The target is LSU ribosomal protein L7AE from Clostridium.

Target sequence: MKDRFISFLGITKKAGKVIEGYNKCEEALKKNSCYLIIVSQETSSNTKEKFERISNNKNIPMIVAYTSKDLSYALGKEGLNIIGIKDKSMANRLLQLWNGS

Starting nanobody binder, numbered sequentially along the chain: EVQLVESGGGVVQPGRSLRLSCAASGFAVYSYAMHWVRQAPGKGLEWIGNIFPKGMLLYNPSLKSLVTISRDDSTNTLYLQMNSLRAEDTAIYYCARQTGYVYTITFDDRLESWGKGTLVTVSS

This is the structural model for those sequences.
Amino acid sequence: MKDRFISFLGITKKAGKVIEGYNKCEEALKKNSCYLIIVSQETSSNTKEKFERISNNKNIPMIVAYTSKDLSYALGKEGLNIIGIKDKSMANRLLQLWNGS
Amino acid sequence: EVQLVESGGGVVQPGRSLRLSCAASGFAVYSYAMHWVRQAPGKGLEWIGNIFPKGMLLYNPSLKSLVTISRDDSTNTLYLQMNSLRAEDTAIYYCARQTGYVYTITFDDRLESWGKGTLVTVSS
């Protein structure tokens, strides 16, 4: 298995627990309905800094990892750079997989 | 002033359990990711795990079955429960506060406030 994180991200989406895109992730953070933010390596510095400030303020971990292509492939959707996870246990599993790889 | 004070160490027989405490002052323990780290004699630092502000947990995969991290927000205290202790678990155990939540560097670079440690000796 090449990447268990990416595989589990797909499972997380099938469970209905993924938030996709800049505007939806920003809204989810404001509502405190987000447990993990994933930002692609290609995301602009301004956008990374914005989400970093929100994540720090809301006490939510933010991973800067993977290409937009990797995330988009996992989620079956083009042009994804910002992903949110709205389930605590699935966010925890993703964090563990990222840390263990 | 940020302070972290570990306690609960001591001499314990193999196979027993032990719970360590980390009393925090100068900040709310639930506002930061909090970590446990240990250092065995003659060895480097070994990360045990952490708890995030929203309660998510990470563990070192090699220790996952032996340890549980928890937090009591009302007493501002972090805990490490260790089970089935072995001689190799003899170490100084530290708690530490994480700064920042962006993971593009190793977690070691994010641990900026440390306690003085509590010694656990597992001996027959």

All structures and binding outcomes described here are computed predictions, not experimental measurements.

Problem: What does S31N/P53K, in CDR1 and CDR2, do to the starting binder?

Solution: Predicted binding is greatly reduced, so the start remains the incumbent, the best design so far. Binder P53 rests against target N59, which binder S31 only grazes. The variant cannot be placed reliably on the target. Trading a rigid proline for a long, charged lysine may disturb the loop, although either edit could be responsible.

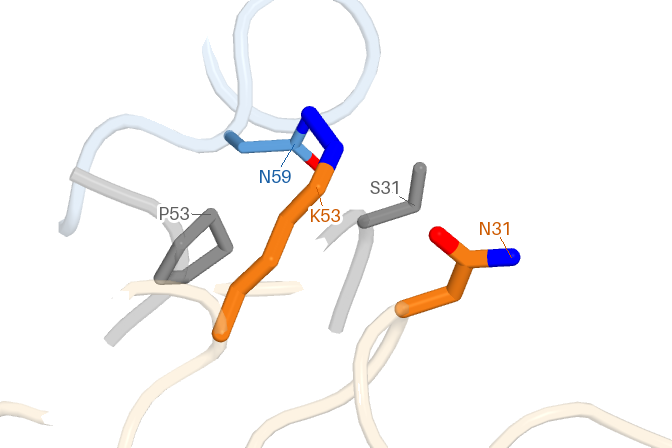
S31N/P53K is shown near target N59, with old side chains gray, new ones orange and the target blue. Here and below, any dashes link polar atoms that lie close in one sampled model; the description keeps to bonds found in a majority of the models.

Problem: How does the CDR2 pair P53Q/K54D compare with the incumbent?

Solution: It underperforms badly in silico. Binder K54 lies against target Y35 and I60 and makes a backbone hydrogen bond to target K88, whereas the variant has no dependable pose. Aspartate reverses the charge and lacks lysine's long hydrocarbon stem, which may cost that packing. The proline is again lost too.

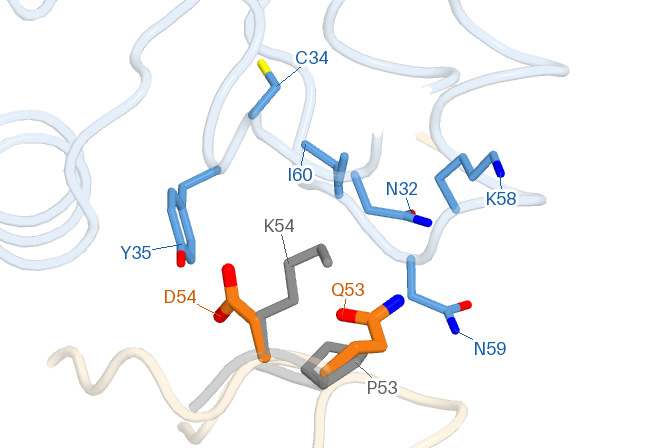
P53Q/K54D is overlaid on the earlier pose beside target Y35, N59 and I60.

Problem: What follows from Y30S/I105G/T106G, which shrinks one CDR1 residue and two in CDR3?

Solution: Predicted affinity rises sharply, and this variant becomes the incumbent. None of the three original residues holds a steady target contact. Now binder G105 makes a backbone hydrogen bond to target W98, which G106 also brushes, while packing of binder P53 on target N59 and binder Y103 on W98 disappears. Glycine's flexibility may let the loop's backbone approach the target helix, but no single edit can take the credit.

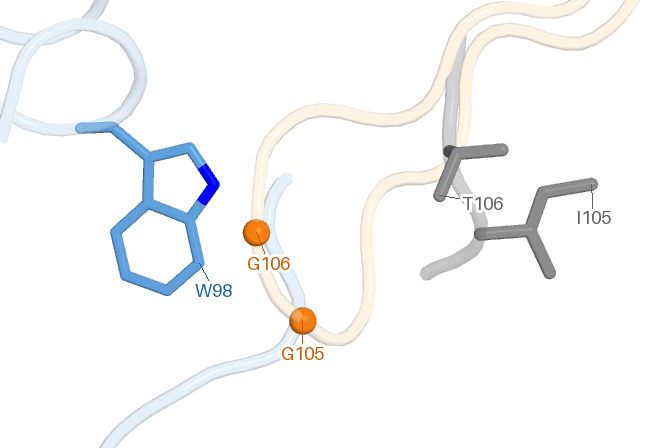
I105G/T106G appears beside target W98, with the old binder overlaid on the new pose.

Problem: How does CDR3 respond to G100A/V102L/F107L?

Solution: The modelled interface deteriorates severely. In the incumbent, G100 grazes target N56, V102 sits against target E52 and M62, and F107 meets target N99. The variant has no credible placement. Its side chains are all nonpolar, so altered size and shape are plausible causes.

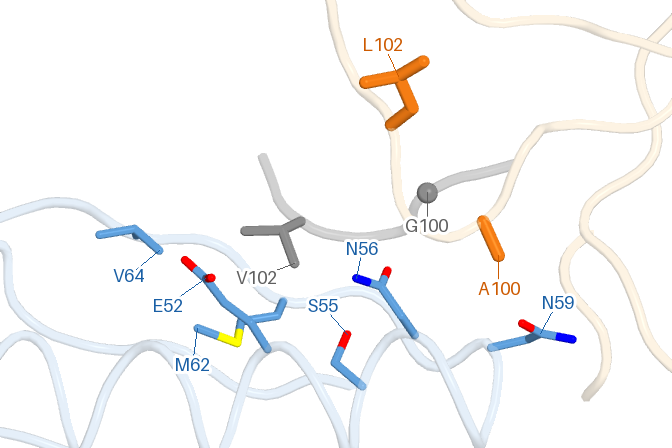
G100A/V102L is superimposed on the earlier pose near target E52, N56 and M62.

Problem: What happens when Y101W/Y103I replaces two CDR3 tyrosines?

Solution: Predicted affinity falls steeply. The incumbent's tyrosines pair backbone to backbone with a target strand, Y101 with M62 and Y103 with M62 and V64. Binder Y101 also contacts target N56 and N59, and Y103 leans on target P61 and I63. No reliable pose emerges for the variant. A larger ring and a branched side chain may fit poorly around this pairing.

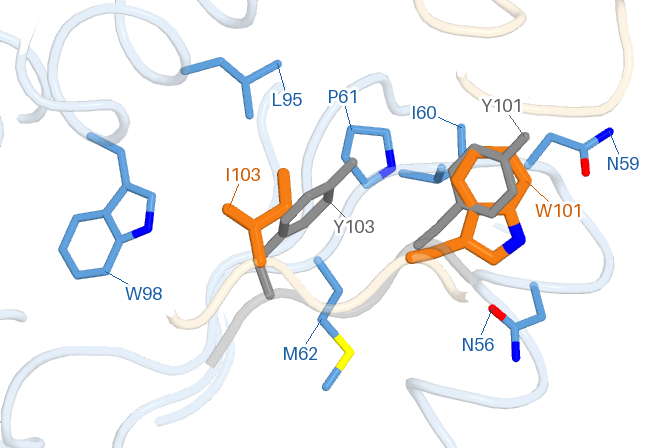
Y101W/Y103I is shown among target N56, N59, P61 and M62.

Problem: Each edit in K54R/Y103F/F107Y stays within a chemical family, so what is their combined effect?

Solution: Predicted binding is much reduced. Binder K54 hydrogen-bonds to the backbone of target N32 besides packing on Y35 and I60, while Y103 lines the target strand and F107 touches target N99. The variant's position is too uncertain to show which contact suffers. Even related residues differ in shape and hydrogen bonding, which may matter here.

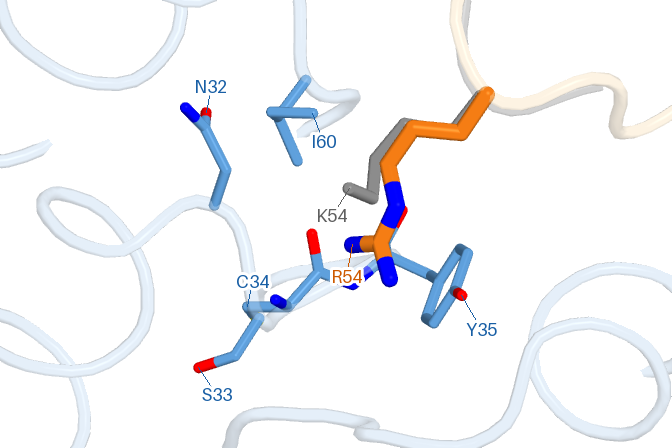
K54R is laid onto the earlier pose near target N32, Y35 and I60.

Problem: Where does Y59F/Y101R, spanning CDR2 and CDR3, stand against the incumbent?

Solution: It underperforms by a wide margin in silico. Binder F59 makes a backbone hydrogen bond to target N99, which tyrosine only skims. Binder R101 keeps the backbone bonds to target N56 and M62, packs against N56, and hydrogen-bonds to target N59 instead of packing there. However, binder S31, K54 and Y103 lose their bonds to target N59, N32 and V64, respectively. Those losses may outweigh the local gains.

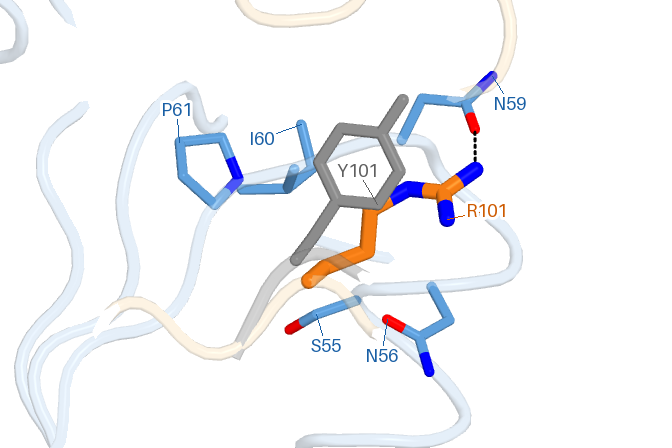
Y101R is drawn with target N56, N59 and I60.

Problem: What comes of adding aromatic rings to CDR2 and CDR3 with K54W/T104F?

Solution: Predicted affinity falls a long way. Binder K54 supplies both packing and a bond to the target N32 backbone, and T104 rests on target V64. The variant lacks a trustworthy pose. Tryptophan cannot mimic lysine's flexible, charged tip, and either ring might crowd its site.

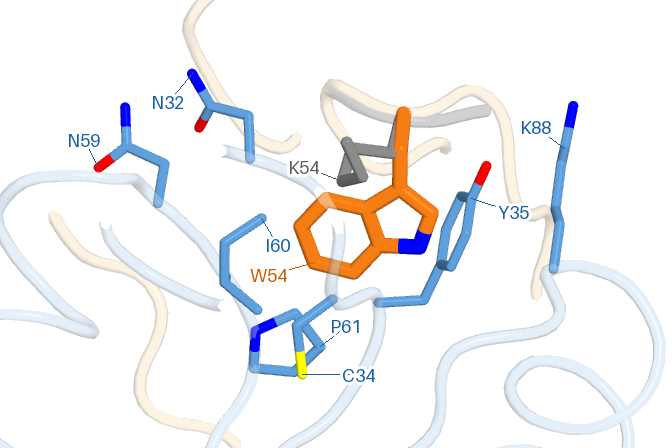
K54W is overlaid on the earlier pose among target N32, Y35, I60 and K88.

Problem: How does the binder fare with Y32L/Y103H?

Solution: Its modelled interface deteriorates greatly. Y32 in CDR1 makes only glancing contact with target N59, whereas binder Y103 pairs with target M62 and V64 and packs against P61 and I63. That makes the smaller, more polar histidine a reasonable suspect, but with two edits and no settled pose the cause stays open.

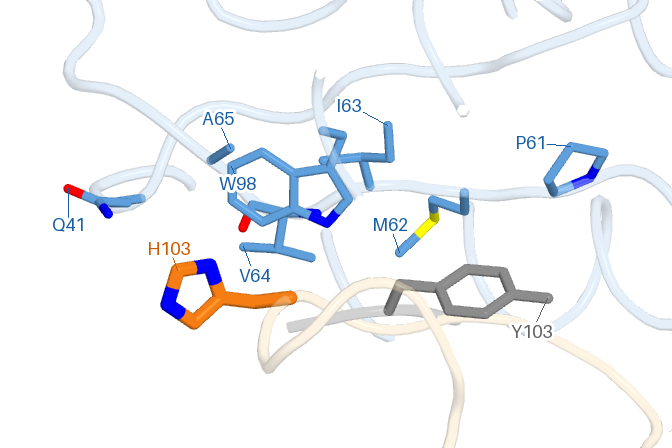
Y103H appears alongside target P61, M62, I63 and V64.

Problem: What is the effect of A28T/V29F/L58V?

Solution: Predicted binding is reduced. The two CDR1 positions have no steady target contact before or after. In CDR2, V58 still meets target L95 and Q96, as leucine does. Elsewhere, binder M56 gains packing on target K88, and K54 loses its bond to target N32. The shorter valine may fit the helix less snugly, or the CDR1 edits may act indirectly.

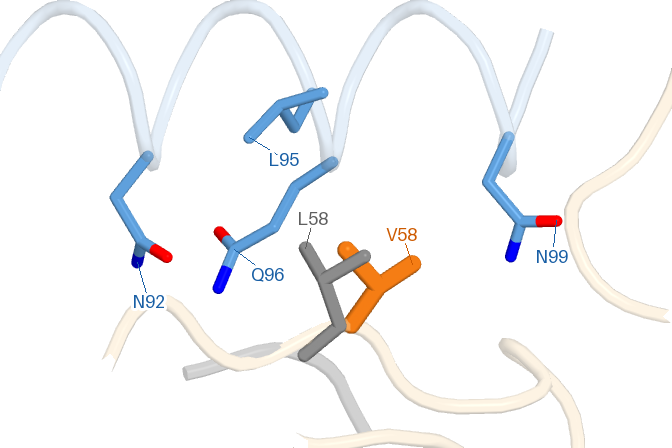
L58V is shown with target N92, L95, Q96 and N99.

Problem: What does S31T/D109P, in CDR1 and CDR3, do?

Solution: It strongly outperforms the incumbent in silico, and both edits are carried forward. Binder T31 keeps serine's backbone hydrogen bond to target N59, position 109 has no steady target contact in either form, and G105 loses its bond to target W98. The contacts do not explain the gain. Proline might stiffen CDR3 in a useful shape, but its effect is not isolated.

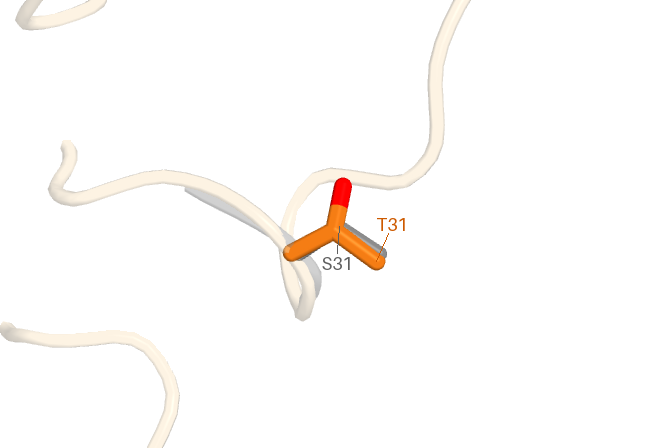
S31T is shown with no target residue near enough to draw.

Problem: How do the more polar side chains of M56E/L58Q/V102Q affect the interface?

Solution: The modelled interface deteriorates drastically. Binder M56, in CDR2, nestles among target Y35, P61, A91, N92 and L95. Binder L58 covers target L95 and Q96, and V102 meets target E52 and M62. The variant has no convincing placement. Burying charged or polar groups on this largely nonpolar surface probably costs hydration without adequate compensation.

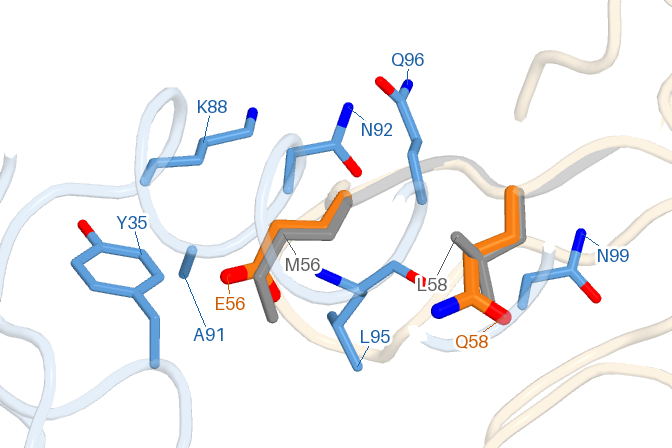
M56E/L58Q is superimposed on the earlier pose near target Y35, N92, L95 and Q96.

Problem: What results from K54R/Y103A/F107H?

Solution: Predicted affinity falls heavily. The incumbent uses K54 against target N32, Y35 and I60, Y103 along target P61, M62 and V64, and F107 against target N99. The variant's contacts cannot be assigned with confidence. Alanine can still form backbone bonds, but losing the ring may leave them less supported, and the other edits may contribute.

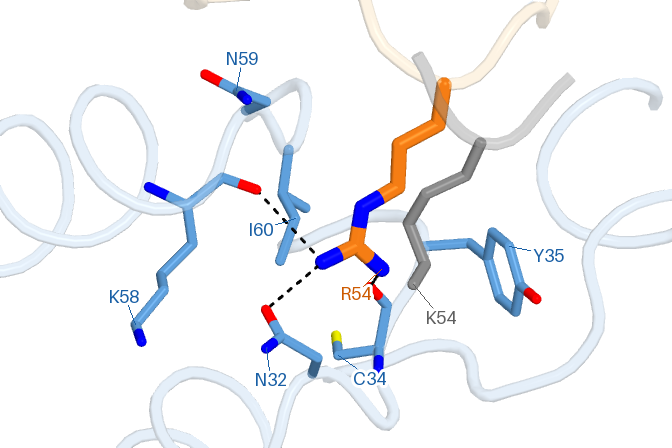
K54R is drawn near target N32, Y35 and I60.

Problem: How does M56L/F107Y compare with the incumbent?

Solution: Predicted binding is sharply reduced. Binder L56 keeps methionine's contacts with target Y35, N92 and L95, but exchanges P61 and A91 for K88. Binder Y107 still meets target N99, while K54 gains a backbone bond to target K88 and leaves I60. Branched leucine may not reach where flexible methionine does, although the added hydroxyl at 107 could also matter.

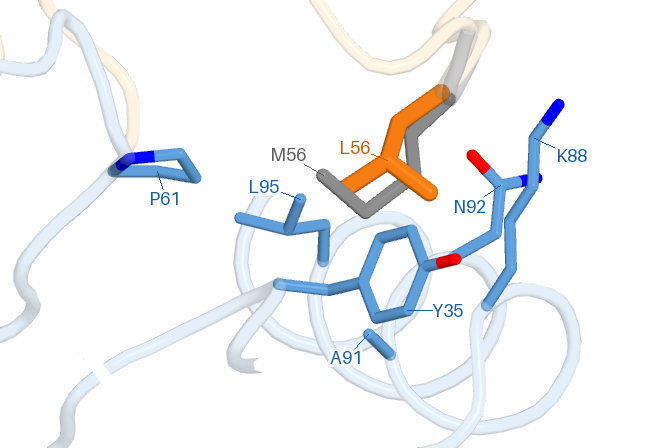
M56L sits among target Y35, P61, K88, A91, N92 and L95.

Problem: What happens when G55I/G100A gives side chains to glycines in CDR2 and CDR3?

Solution: The variant underperforms in silico. Before and after, binder position 55 only grazes target K88 and position 100 only grazes target N56. Binder F52, however, loses its packing on target L95. These glycines may permit backbone shapes that position their neighbours.

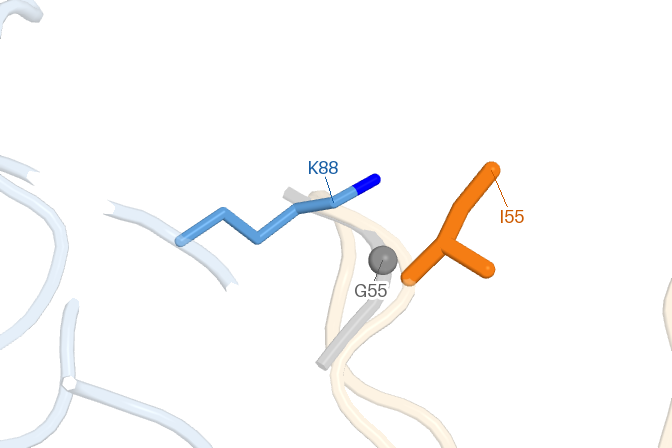
G55I is shown beside target K88.

Problem: How does CDR2 respond to F52Y/Y59Q?

Solution: Predicted binding is improved, making this variant the incumbent. Binder Y52 retains the ring's packing on target P61 and L95. Binder Q59 keeps the backbone hydrogen bond to target N99 and adds one to Q96, while binder Y103 loses its packing on P61. The extra bond to the helix may help, though the two edits are not tested separately.

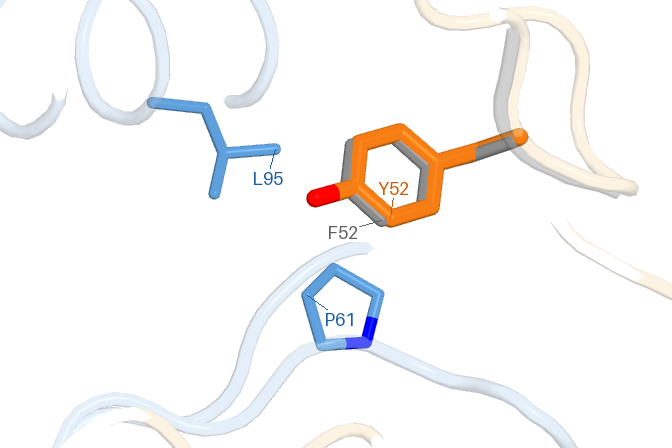
F52Y appears with target P61 and L95.

Problem: What follows from L58R/Y101F?

Solution: Predicted affinity falls substantially. Binder R58 gives up leucine's packing on target L95 and Q96 to pack against and hydrogen-bond with N99. Binder F101 keeps its backbone bonds, but its packing shifts from target N59 and I60 to N56 and N59. Binder Q59 also loses its bond to target N99, and V102 its packing on target M62. A new polar contact seems a poor exchange for the nonpolar ones.

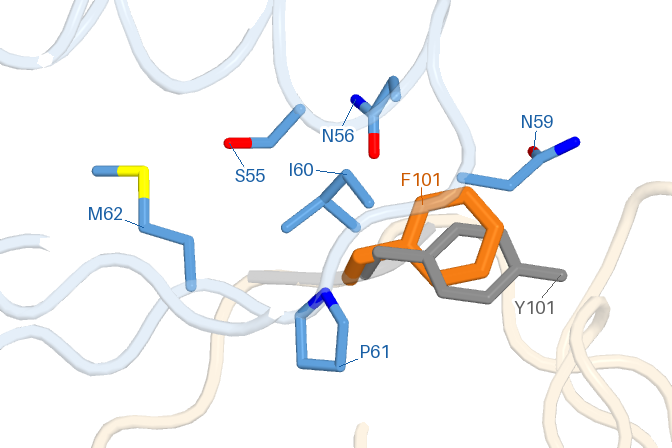
Y101F is drawn among target N56, N59, I60 and M62.

Problem: Where does Q59N/Y101M/Y103V stand against the incumbent?

Solution: The modelled interface deteriorates. Asparagine at binder position 59 keeps both backbone bonds, and M101 preserves tyrosine's contacts while adding target S55. Binder V103 gains packing on target M62, I63 and L95 but loses the backbone pairing with V64. Among other shifts, binder T31 loses its bond to target N59. The extra packing apparently fails to offset the lost backbone bonds.

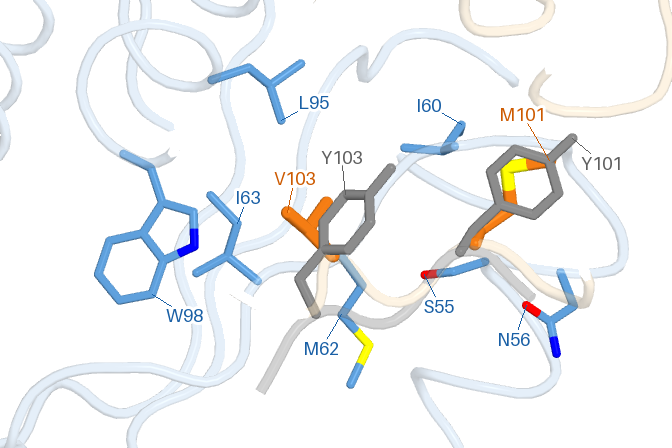
Y101M/Y103V is shown near target S55, I60, M62, I63 and L95.

Problem: What is the effect of replacing two glycines with G55S/G106Y?

Solution: Predicted binding is reduced. Binder S55 brushes target N92 as well as K88, while Y106 only skims target W98, losing the backbone hydrogen bond that G106 makes in the incumbent. A bulky side chain may keep this stretch of backbone from approaching the helix.

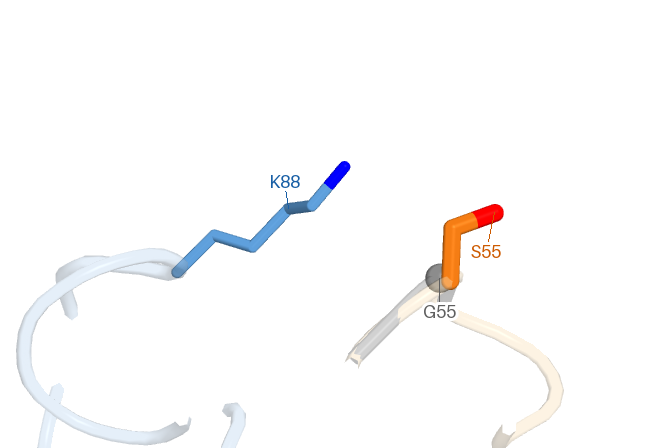
G55S is drawn next to target K88.

The best design overall combines Y30S/I105G/T106G, S31T/D109P and F52Y/Y59Q. It far outperforms the start in silico, and its interface is predicted with confidence.

Final sequence: EVQLVESGGGVVQPGRSLRLSCAASGFAVSTYAMHWVRQAPGKGLEWIGNIYPKGMLLQNPSLKSLVTISRDDSTNTLYLQMNSLRAEDTAIYYCARQTGYVYTGGFDPRLESWGKGTLVTVSS

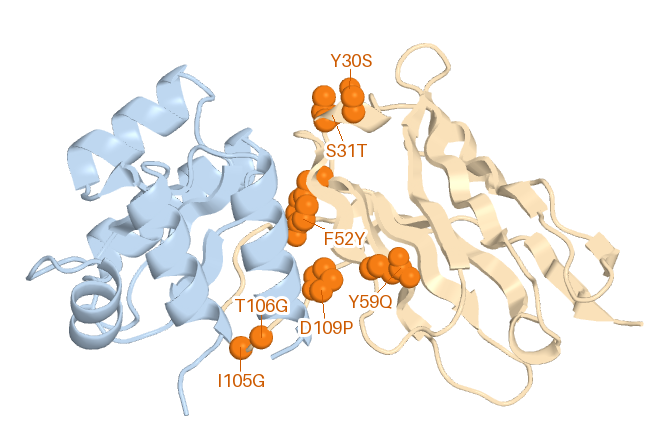
The whole final complex is shown with the target pale blue, the binder pale orange and side chains that differ from the start as orange spheres.

The predictions favor a binder that pairs CDR3 with the target strand at M62 and V64 while CDR2 covers target Y35, P61 and the helix from K88 to N99. In CDR3, that means tyrosines at 101 and 103, compact V102 and T104, and flexible glycines at 105 and 106 near target W98. Binder F107 and framework W47 supply aromatic packing on target N99.

In CDR2, the favored side chains are an aromatic ring at 52, proline at 53, lysine at 54 for packing and hydrogen bonding, flexible methionine at 56, leucine at 58 and glutamine at 59. Backbone hydrogen bonds link binder T31 to target N59, binder L57 to target N92, and binder Q59 to target Q96 and N99.

Because the edits come in groups, these preferences are inferences. The predictions argue against charged or polar residues at binder 56 and 58, side chains on glycines 55, 100 and 106, and replacements of K54, M56, Y101 or Y103, even by close chemical relatives.